# Redesigning a Minibinder for an IS30 Family Transposase, Edit by Edit

The target is an IS30 family transposase from Lactobacillaceae.

Target sequence: LATKSIYNWLNQGRIGFSLNDLPEHGVRQRRNVDQRSKYNQSLGRSIEQRPMMINQRNRIGDFELDTVVGPRGHSKAVLLTLIDRKSRFLWAYRLKDRTTATVNEALTKFLTTFNGPVHSFTVDRSTEFSGLVSLESQYGIKTYYCHAYTLAERGSNERFNRNLRYFYPKGTRFEYISAQDLTTTLLQINQRPFKILDWQTPYQVMLTNLSKNSD

Starting binder: MNKEEAKEFFKLFLEEYEEFKKAGKHEEAKNLVMEFMVAMMQGGNPEDYKAYRKELREIIKDVMKQ

Predicted complex (target, then binder):
């Protein structure tokens, strides 16, 4: 443990993520309100179109997405969270804001750096997720949109986002959380055994399934 | 992370992986593989790691055979 350098390399900031991702006032575009929400309700696949295998959590690569916000009126930085429905593997990016462009940029990074399959995203109808359809044509990702009132459709995000809230309580200003701190926290969460995984960790389940996939 | 730093990072990963295998430390090897994957996800430049993705998939299969 103490003799290995990769943990030290991660902790020394070799990841290249900057601490100064504070929201800049370079107001690039004003947020589209209401119109984007209405447009979202007409775009994408409804959750009823999600195949049974995704509902049954039969494979890795079907992710639930969400955003975790900072304090109202004080911080625009958020965490974009991704959780794999089978393994409960949890990942997150710190974003300067929750605009459609910022979310899509982070998801593009995920799609190009995650070394496993990504088959689908399941999201709510919030405006930050209004642009996911464009990623489908580029990467073959199916996007499914929850109904506003169906919390059970996204139960994994609610449960595992509370694990993040243990480390980052409400009121946390995410612009001050370094990429190293976030990565360390995510590593700790993914190494915890959970009863719903038959006391395996999300790491163990993900790695097992990655090793079995031919893709 | 630039191209040379990514190459060095992958080399360090491979060296530690092989050391854990030689020592029979299979759980530590599994953890190392996942740590490398998440480092790529957080700070990696996709173009710099594209060449290593196939090797990483083979290492994932190898570590689970133990």

Every structure and every verdict on binding below comes from a computer model, not from a laboratory measurement.

## 1. Arg53 to Lys

The starting design is the first working design. Its Arg53, on helix 3, uses its side chain to hydrogen-bond to the backbone of the target's Thr112 and Phe114, while its own backbone hydrogen-bonds to Asn115. Can Lys, which keeps the positive charge, do the same job?

Prediction: the mutant scores level with the working design, which stays as it is. Lys53 loses all those hydrogen bonds and only grazes Asn115. The model seems to lean little on this network, perhaps because the surrounding contacts hold without it.

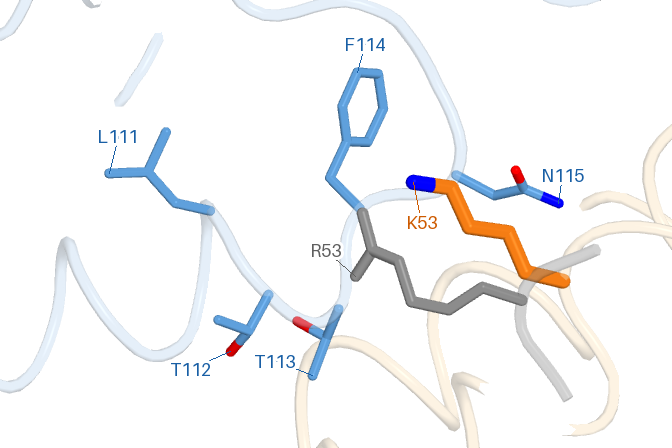
Arg53 to Lys, with the old side chain in gray, the new one in orange and the target's Thr112, Phe114 and Asn115 in blue. These views use one predicted model apiece and draw its polar contacts as dashes; a bond that most other predictions lack is treated as absent in the text.

## 2. Phe9 to Met and Lys30 to Glu

Phe9, on helix 1, rests against the target's Ile6 and Trp9. Lys30, on helix 2, lies along Leu207. What if Phe9 becomes Met and Lys30 becomes Glu?

Prediction: the mutant scores below the working design and is dropped. Met9 still reaches Ile6 and Trp9, but Glu30 has no lasting contact. Nearby, Met34 lets go of Phe89, and the backbone of Met41 loses its hydrogen bond to Tyr93. Losing the Lys30 contact may contribute, but the pair can't be separated.

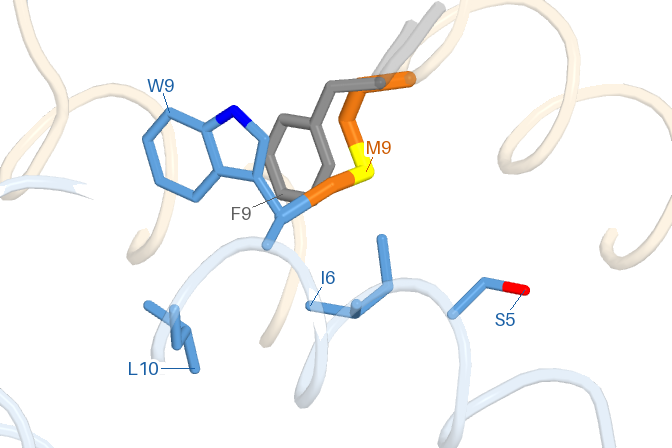
Phe9 to Met, beside the target's Ile6 and Trp9.

## 3. Lys30 to Arg and Met37 to Phe

Lys30 is back, touching Leu207. Met37, also on helix 2, sits against the target's Phe114, Asn115 and Leu210. Does the working design gain from Arg at 30 and Phe at 37?

Prediction: this mutant also scores below the working design, which doesn't change. Phe37 keeps all three of Met37's neighbors, while Arg30 has only a faint contact with Leu207. Met34 again loses Phe89, and Met41 its backbone hydrogen bond to Tyr93. The contacts don't show which edit does the harm.

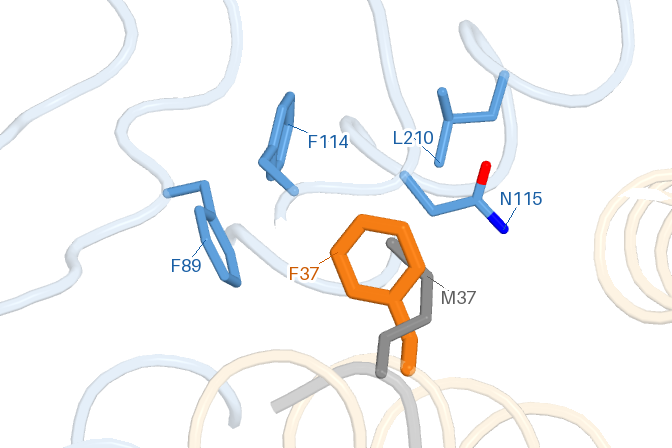
Met37 to Phe, near the target's Phe114, Asn115 and Leu210.

## 4. Glu8 to Gln and Glu35 to Arg

Glu8, on helix 1, has no lasting contact with the target. Glu35, on helix 2, lightly brushes Ile6, Tyr7, Leu187 and Gln191. What happens when both negative charges go, Glu8 to Gln and Glu35 to Arg?

Prediction: the score is level, and the working design stays. Gln8 remains without contact, while Arg35 settles against Tyr7 and Leu187. The long carbon chain of Arg may make up for the changed charge, though more contact brings no better score.

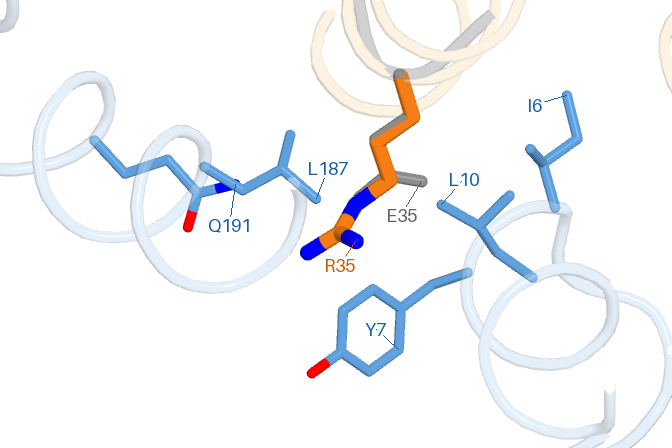
Glu35 to Arg, near the target's Tyr7 and Leu187.

## 5. Met34 to Tyr

Met34, on helix 2, nestles among the target's Phe89, Tyr203, Met206 and Leu207. Would Tyr, aromatic and able to hydrogen-bond, suit this patch?

Prediction: the mutant scores below the working design, so Met34 stays. Tyr34 gains a hydrogen bond to Asn190 and touches Leu187 and Gln191, but gives up Met206 and Leu207. Lys30 loses Leu207 too. A likely reason is that the new polar contact doesn't repay the lost nonpolar ones.

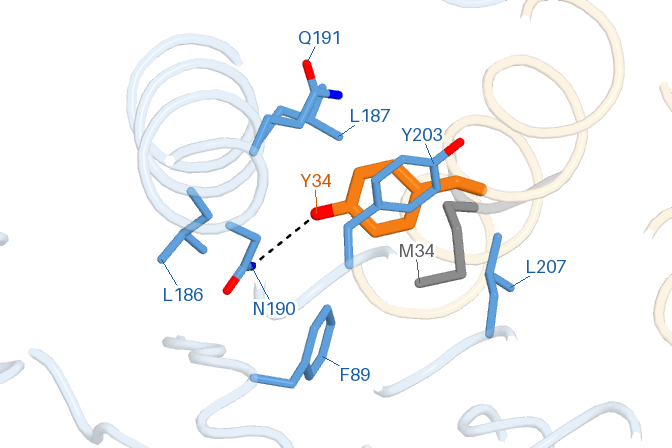
Met34 to Tyr, with the target's Phe89, Asn190, Tyr203 and Leu207.

## 6. Met64 to Phe

Met64, near the end of helix 3, rests on the target's Leu207, Thr208 and Ser211. Can a bulkier, aromatic Phe fill the same place?

Prediction: the mutant scores far below the working design and is set aside. Phe64 touches the same three residues, so its own contacts don't explain the drop. Elsewhere, Lys30 loses Leu207 and Met34 loses Phe89. The rigid ring may be too bulky here, but that is only an inference.

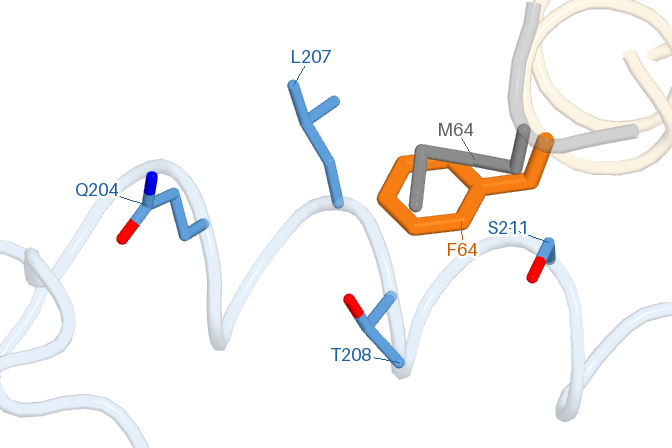
Met64 to Phe, over the target's Leu207, Thr208 and Ser211.

## 7. Gly43 to Gln

Gly43, at the end of helix 2, has only slight contact with the target's Ile15 and Lys109. Does giving it a long polar side chain help?

Prediction: the score is level, and Gly43 remains. Gln43 makes faint contacts with Leu10, Ser18 and Ala179 instead. One set of weak contacts replaces another, which may be why little changes.

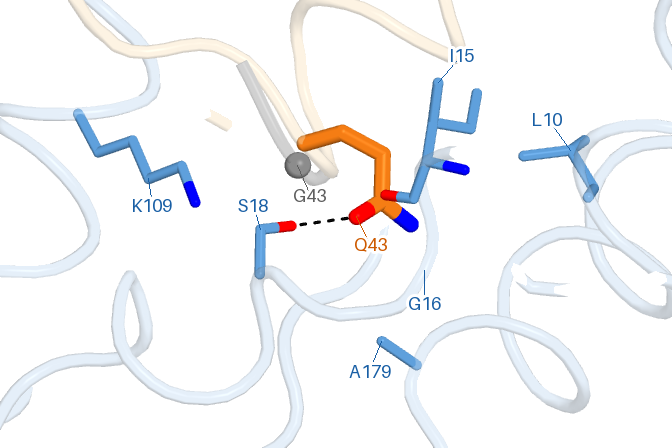
Gly43 to Gln, near the target's Leu10, Ser18 and Ala179.

## 8. Glu35 to Asp

Glu35 still only brushes Ile6, Tyr7, Leu187 and Gln191. What does a shorter side chain with the same charge do?

Prediction: the mutant scores above the working design and replaces it, so Asp35 is carried forward. Asp35 now sits against Leu187 and Tyr203 and hydrogen-bonds to Tyr203. The shorter acid probably suits this spot better, trading loose contact for a defined polar one.

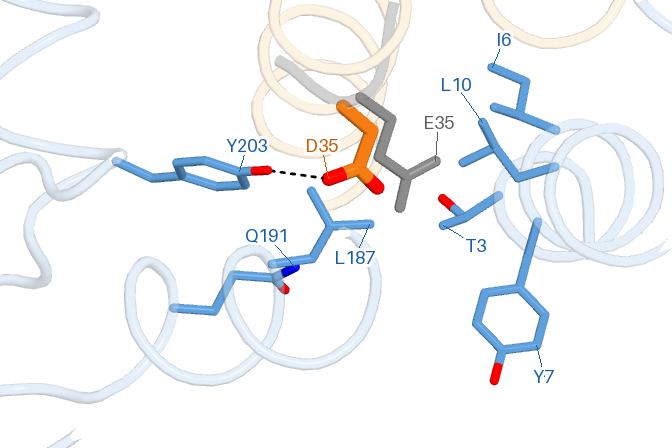
Glu35 to Asp, with the target's Leu187 and Tyr203.

## 9. Arg53 to Ala

In the new working design, the side chain of Arg53 hydrogen-bonds to the backbone of Thr112, Thr113 and Phe114, and its own backbone to Asn115. What if nearly the whole side chain is removed?

Prediction: the score is level, and Arg53 stays in the working design. Ala53 keeps the backbone hydrogen bond to Asn115 but loses the three made by the side chain. As with Lys, the model seems able to spare them.

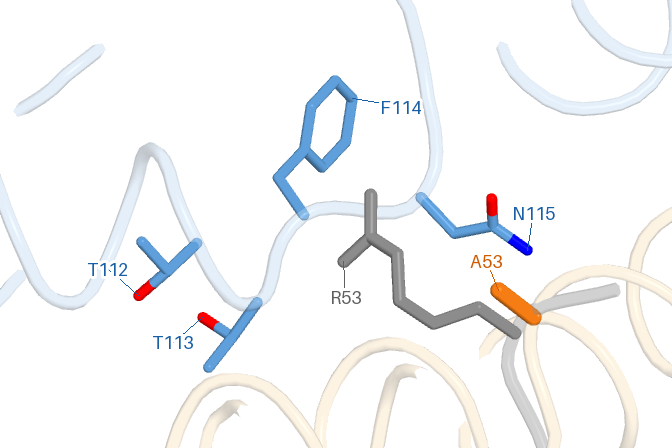
Arg53 to Ala, beside the target's Thr112, Thr113, Phe114 and Asn115.

## 10. Asp35 to Ser and Met41 to Arg

Asp35 contacts Leu187 and Tyr203. Met41, on helix 2, sits among the target's Phe89, Trp91, Phe110, Thr113 and Phe114. Can the working design accept Ser at 35 and Arg at 41?

Prediction: the mutant scores far below the working design, which is kept. The model can't place this binder reliably, so no new contacts can be read. A positive charge among so many aromatic and nonpolar groups may be costly, but losing Asp35 could matter as well.

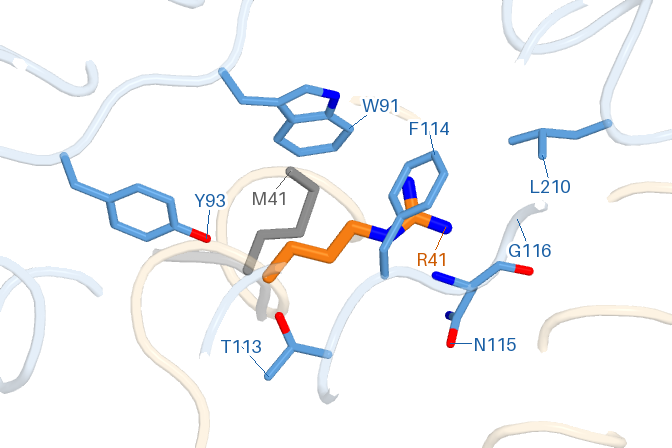
Met41 to Arg, near the target's Trp91, Thr113 and Phe114.

## 11. Leu32 to Ile and Met64 to Val

Leu32, on helix 2, touches the target's Ile6, and Met64 still covers Leu207, Thr208 and Ser211. Do these positions tolerate other nonpolar side chains, Ile at 32 and Val at 64?

Prediction: the score is level, and neither edit is carried forward. Ile32 keeps Ile6, and Val64 keeps Leu207 and Ser211 but not Thr208. Glu8 also forms a salt bridge with Arg14, without a visible gain in score. Both edits preserve nonpolar character, which probably limits the damage.

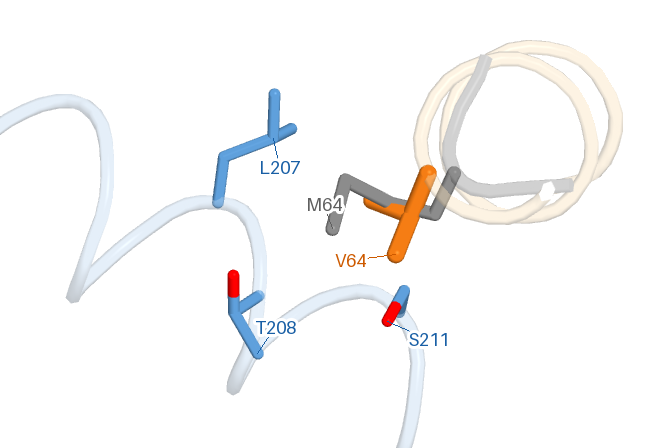
Met64 to Val, over the target's Leu207, Thr208 and Ser211.

## 12. Glu19 to Gln and Met34 to Arg

Glu19, on helix 1, has no lasting contact with the target. Met34 lies against Tyr203, Met206 and Leu207. What if Glu19 becomes Gln and Met34 becomes Arg?

Prediction: the mutant scores far below the working design, which stands. Gln19 still makes no contact, and Arg34 keeps only Tyr203. Asp35 loses its hydrogen bond to Tyr203, and Met37 loses Phe114. A charged group probably fits this mostly nonpolar patch poorly, though the edits weren't tested apart.

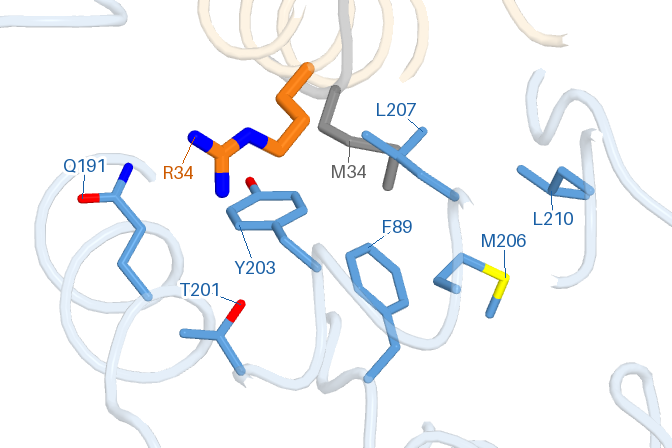
Met34 to Arg, with the target's Tyr203, Met206 and Leu207.

## 13. Gln42 to Tyr and Leu56 to Val

Gln42, on helix 2, rests on the target's Trp91. Its side chain hydrogen-bonds to Thr183 and to the backbone of Ala92, and its backbone to Lys109. Leu56, on helix 3, touches Asn115. Can Tyr and Val replace them?

Prediction: the mutant scores below the working design and is not kept. Tyr42 lies against Trp91 and Ala179 but makes none of Gln42's hydrogen bonds, and Val56 hardly meets Asn115. The lost hydrogen bonds are a plausible cause, with Val56 a possible contributor.

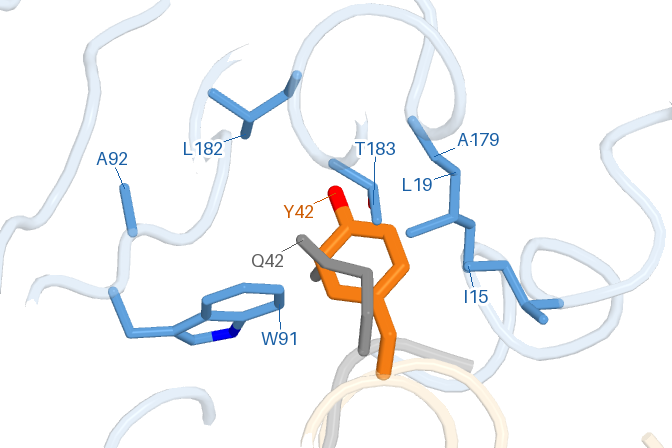
Gln42 to Tyr, near the target's Trp91, Ala92, Ala179 and Thr183.

## 14. Phe20 to Gln and Asp35 to Glu

Phe20, on helix 1, has no lasting contact with the target. Asp35 holds Leu187 and Tyr203. What if Phe20 becomes Gln while position 35 returns to Glu?

Prediction: the mutant scores below the working design, so Phe20 and Asp35 remain. Gln20 makes no contact, and Glu35 meets only Ile6, without the hydrogen bond to Tyr203. That agrees with the earlier gain from Asp35, but the Phe20 edit may also carry a cost.

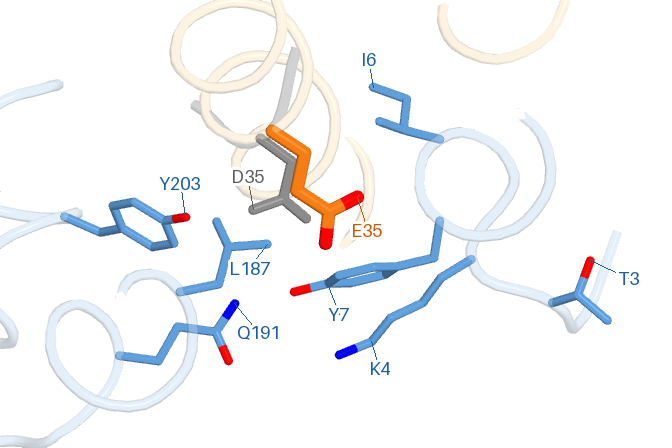
Asp35 to Glu, with the target's Ile6, Leu187 and Tyr203.

## 15. Phe9 to Leu and Met41 to Gln

Phe9 now touches Ile6, Trp9 and Ile15. Met41 is surrounded by Phe89, Trp91, Phe110, Thr113 and Phe114. How does the working design respond to Leu at 9 and Gln at 41?

Prediction: the mutant scores above the working design and replaces it, carrying both edits forward. Leu9 keeps Ile6 and Trp9. Gln41 keeps most of its neighbors and hydrogen-bonds to Tyr93, Thr113 and the backbone of Phe114. An uncharged polar group may use this mixed site well, but the two edits share the credit.

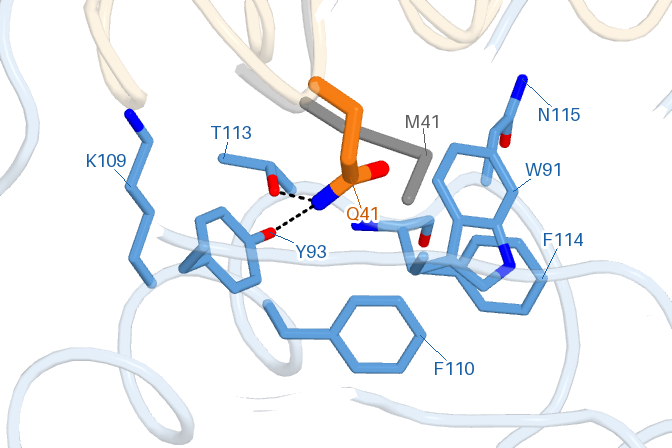
Met41 to Gln, with the target's Trp91, Tyr93, Thr113 and Phe114.

## 16. Gly44 to Val and Arg57 to Asn

Gly44, in the loop after helix 2, only skims the target's Lys109. Arg57, on helix 3, hydrogen-bonds to Asn115 and lies against it. What do Val at 44 and Asn at 57 do?

Prediction: the mutant scores above the working design, and both edits are kept. The backbone of Val44 hydrogen-bonds to Ser18 and Lys109, and the shorter Asn57 keeps the hydrogen bond to Asn115. Val is less flexible than Gly, which may steady the loop, but the edits weren't separated.

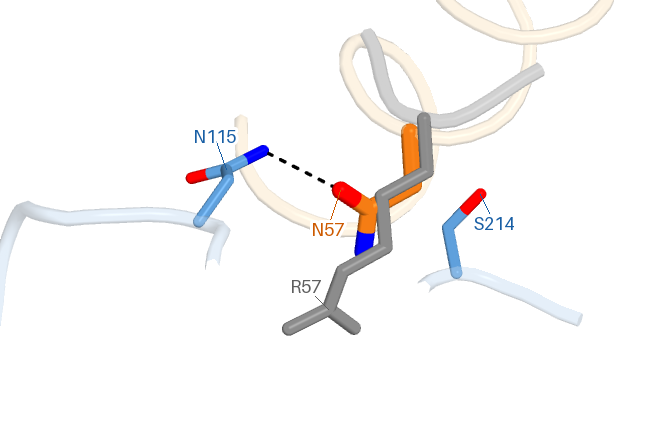
Arg57 to Asn, beside the target's Asn115.

## The final design

The last working design is the overall best, and it scores far above the start. It carries Leu9, Asp35, Gln41, Val44 and Asn57.

Final binder: MNKEEAKELFKLFLEEYEEFKKAGKHEEAKNLVMDFMVAMQQGVNPEDYKAYRKELNEIIKDVMKQ

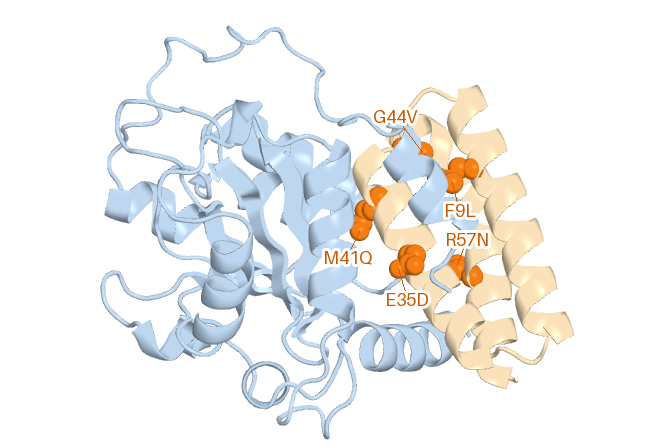
The whole final complex, with the target in pale blue, the binder in pale orange and the side chains that differ from the start as orange spheres.

## What this target wants from a binder

The predictions favor a nonpolar core on helix 2 and helix 3. Position 34 wants Met against Phe89, Tyr203, Met206 and Leu207: Tyr scores lower, and Arg, tested with another edit, far lower. Position 64 wants a nonpolar side chain that isn't too bulky. Met works and Val holds level alongside Leu32 to Ile, but Phe is best avoided. On helix 1, Leu9 serves well against Ile6 and Trp9, though only in company with Gln41.

Polar groups pay where they meet a partner. Asp35, beside Tyr203, is the clearest case, because its gain comes from a single edit. Gln suits position 42, and probably 41, where nonpolar surface lies next to hydrogen-bonding groups. Arg at 41 looks risky, although it was tried only together with the loss of Asp35. Val44 and Asn57 are favored as a pair.

Not every contact matters equally. Arg53 makes several hydrogen bonds, yet Lys and Ala score level with it, so that position looks free to vary. Lys30 is better left alone for now, since both mutants that change it score lower, each with a second edit.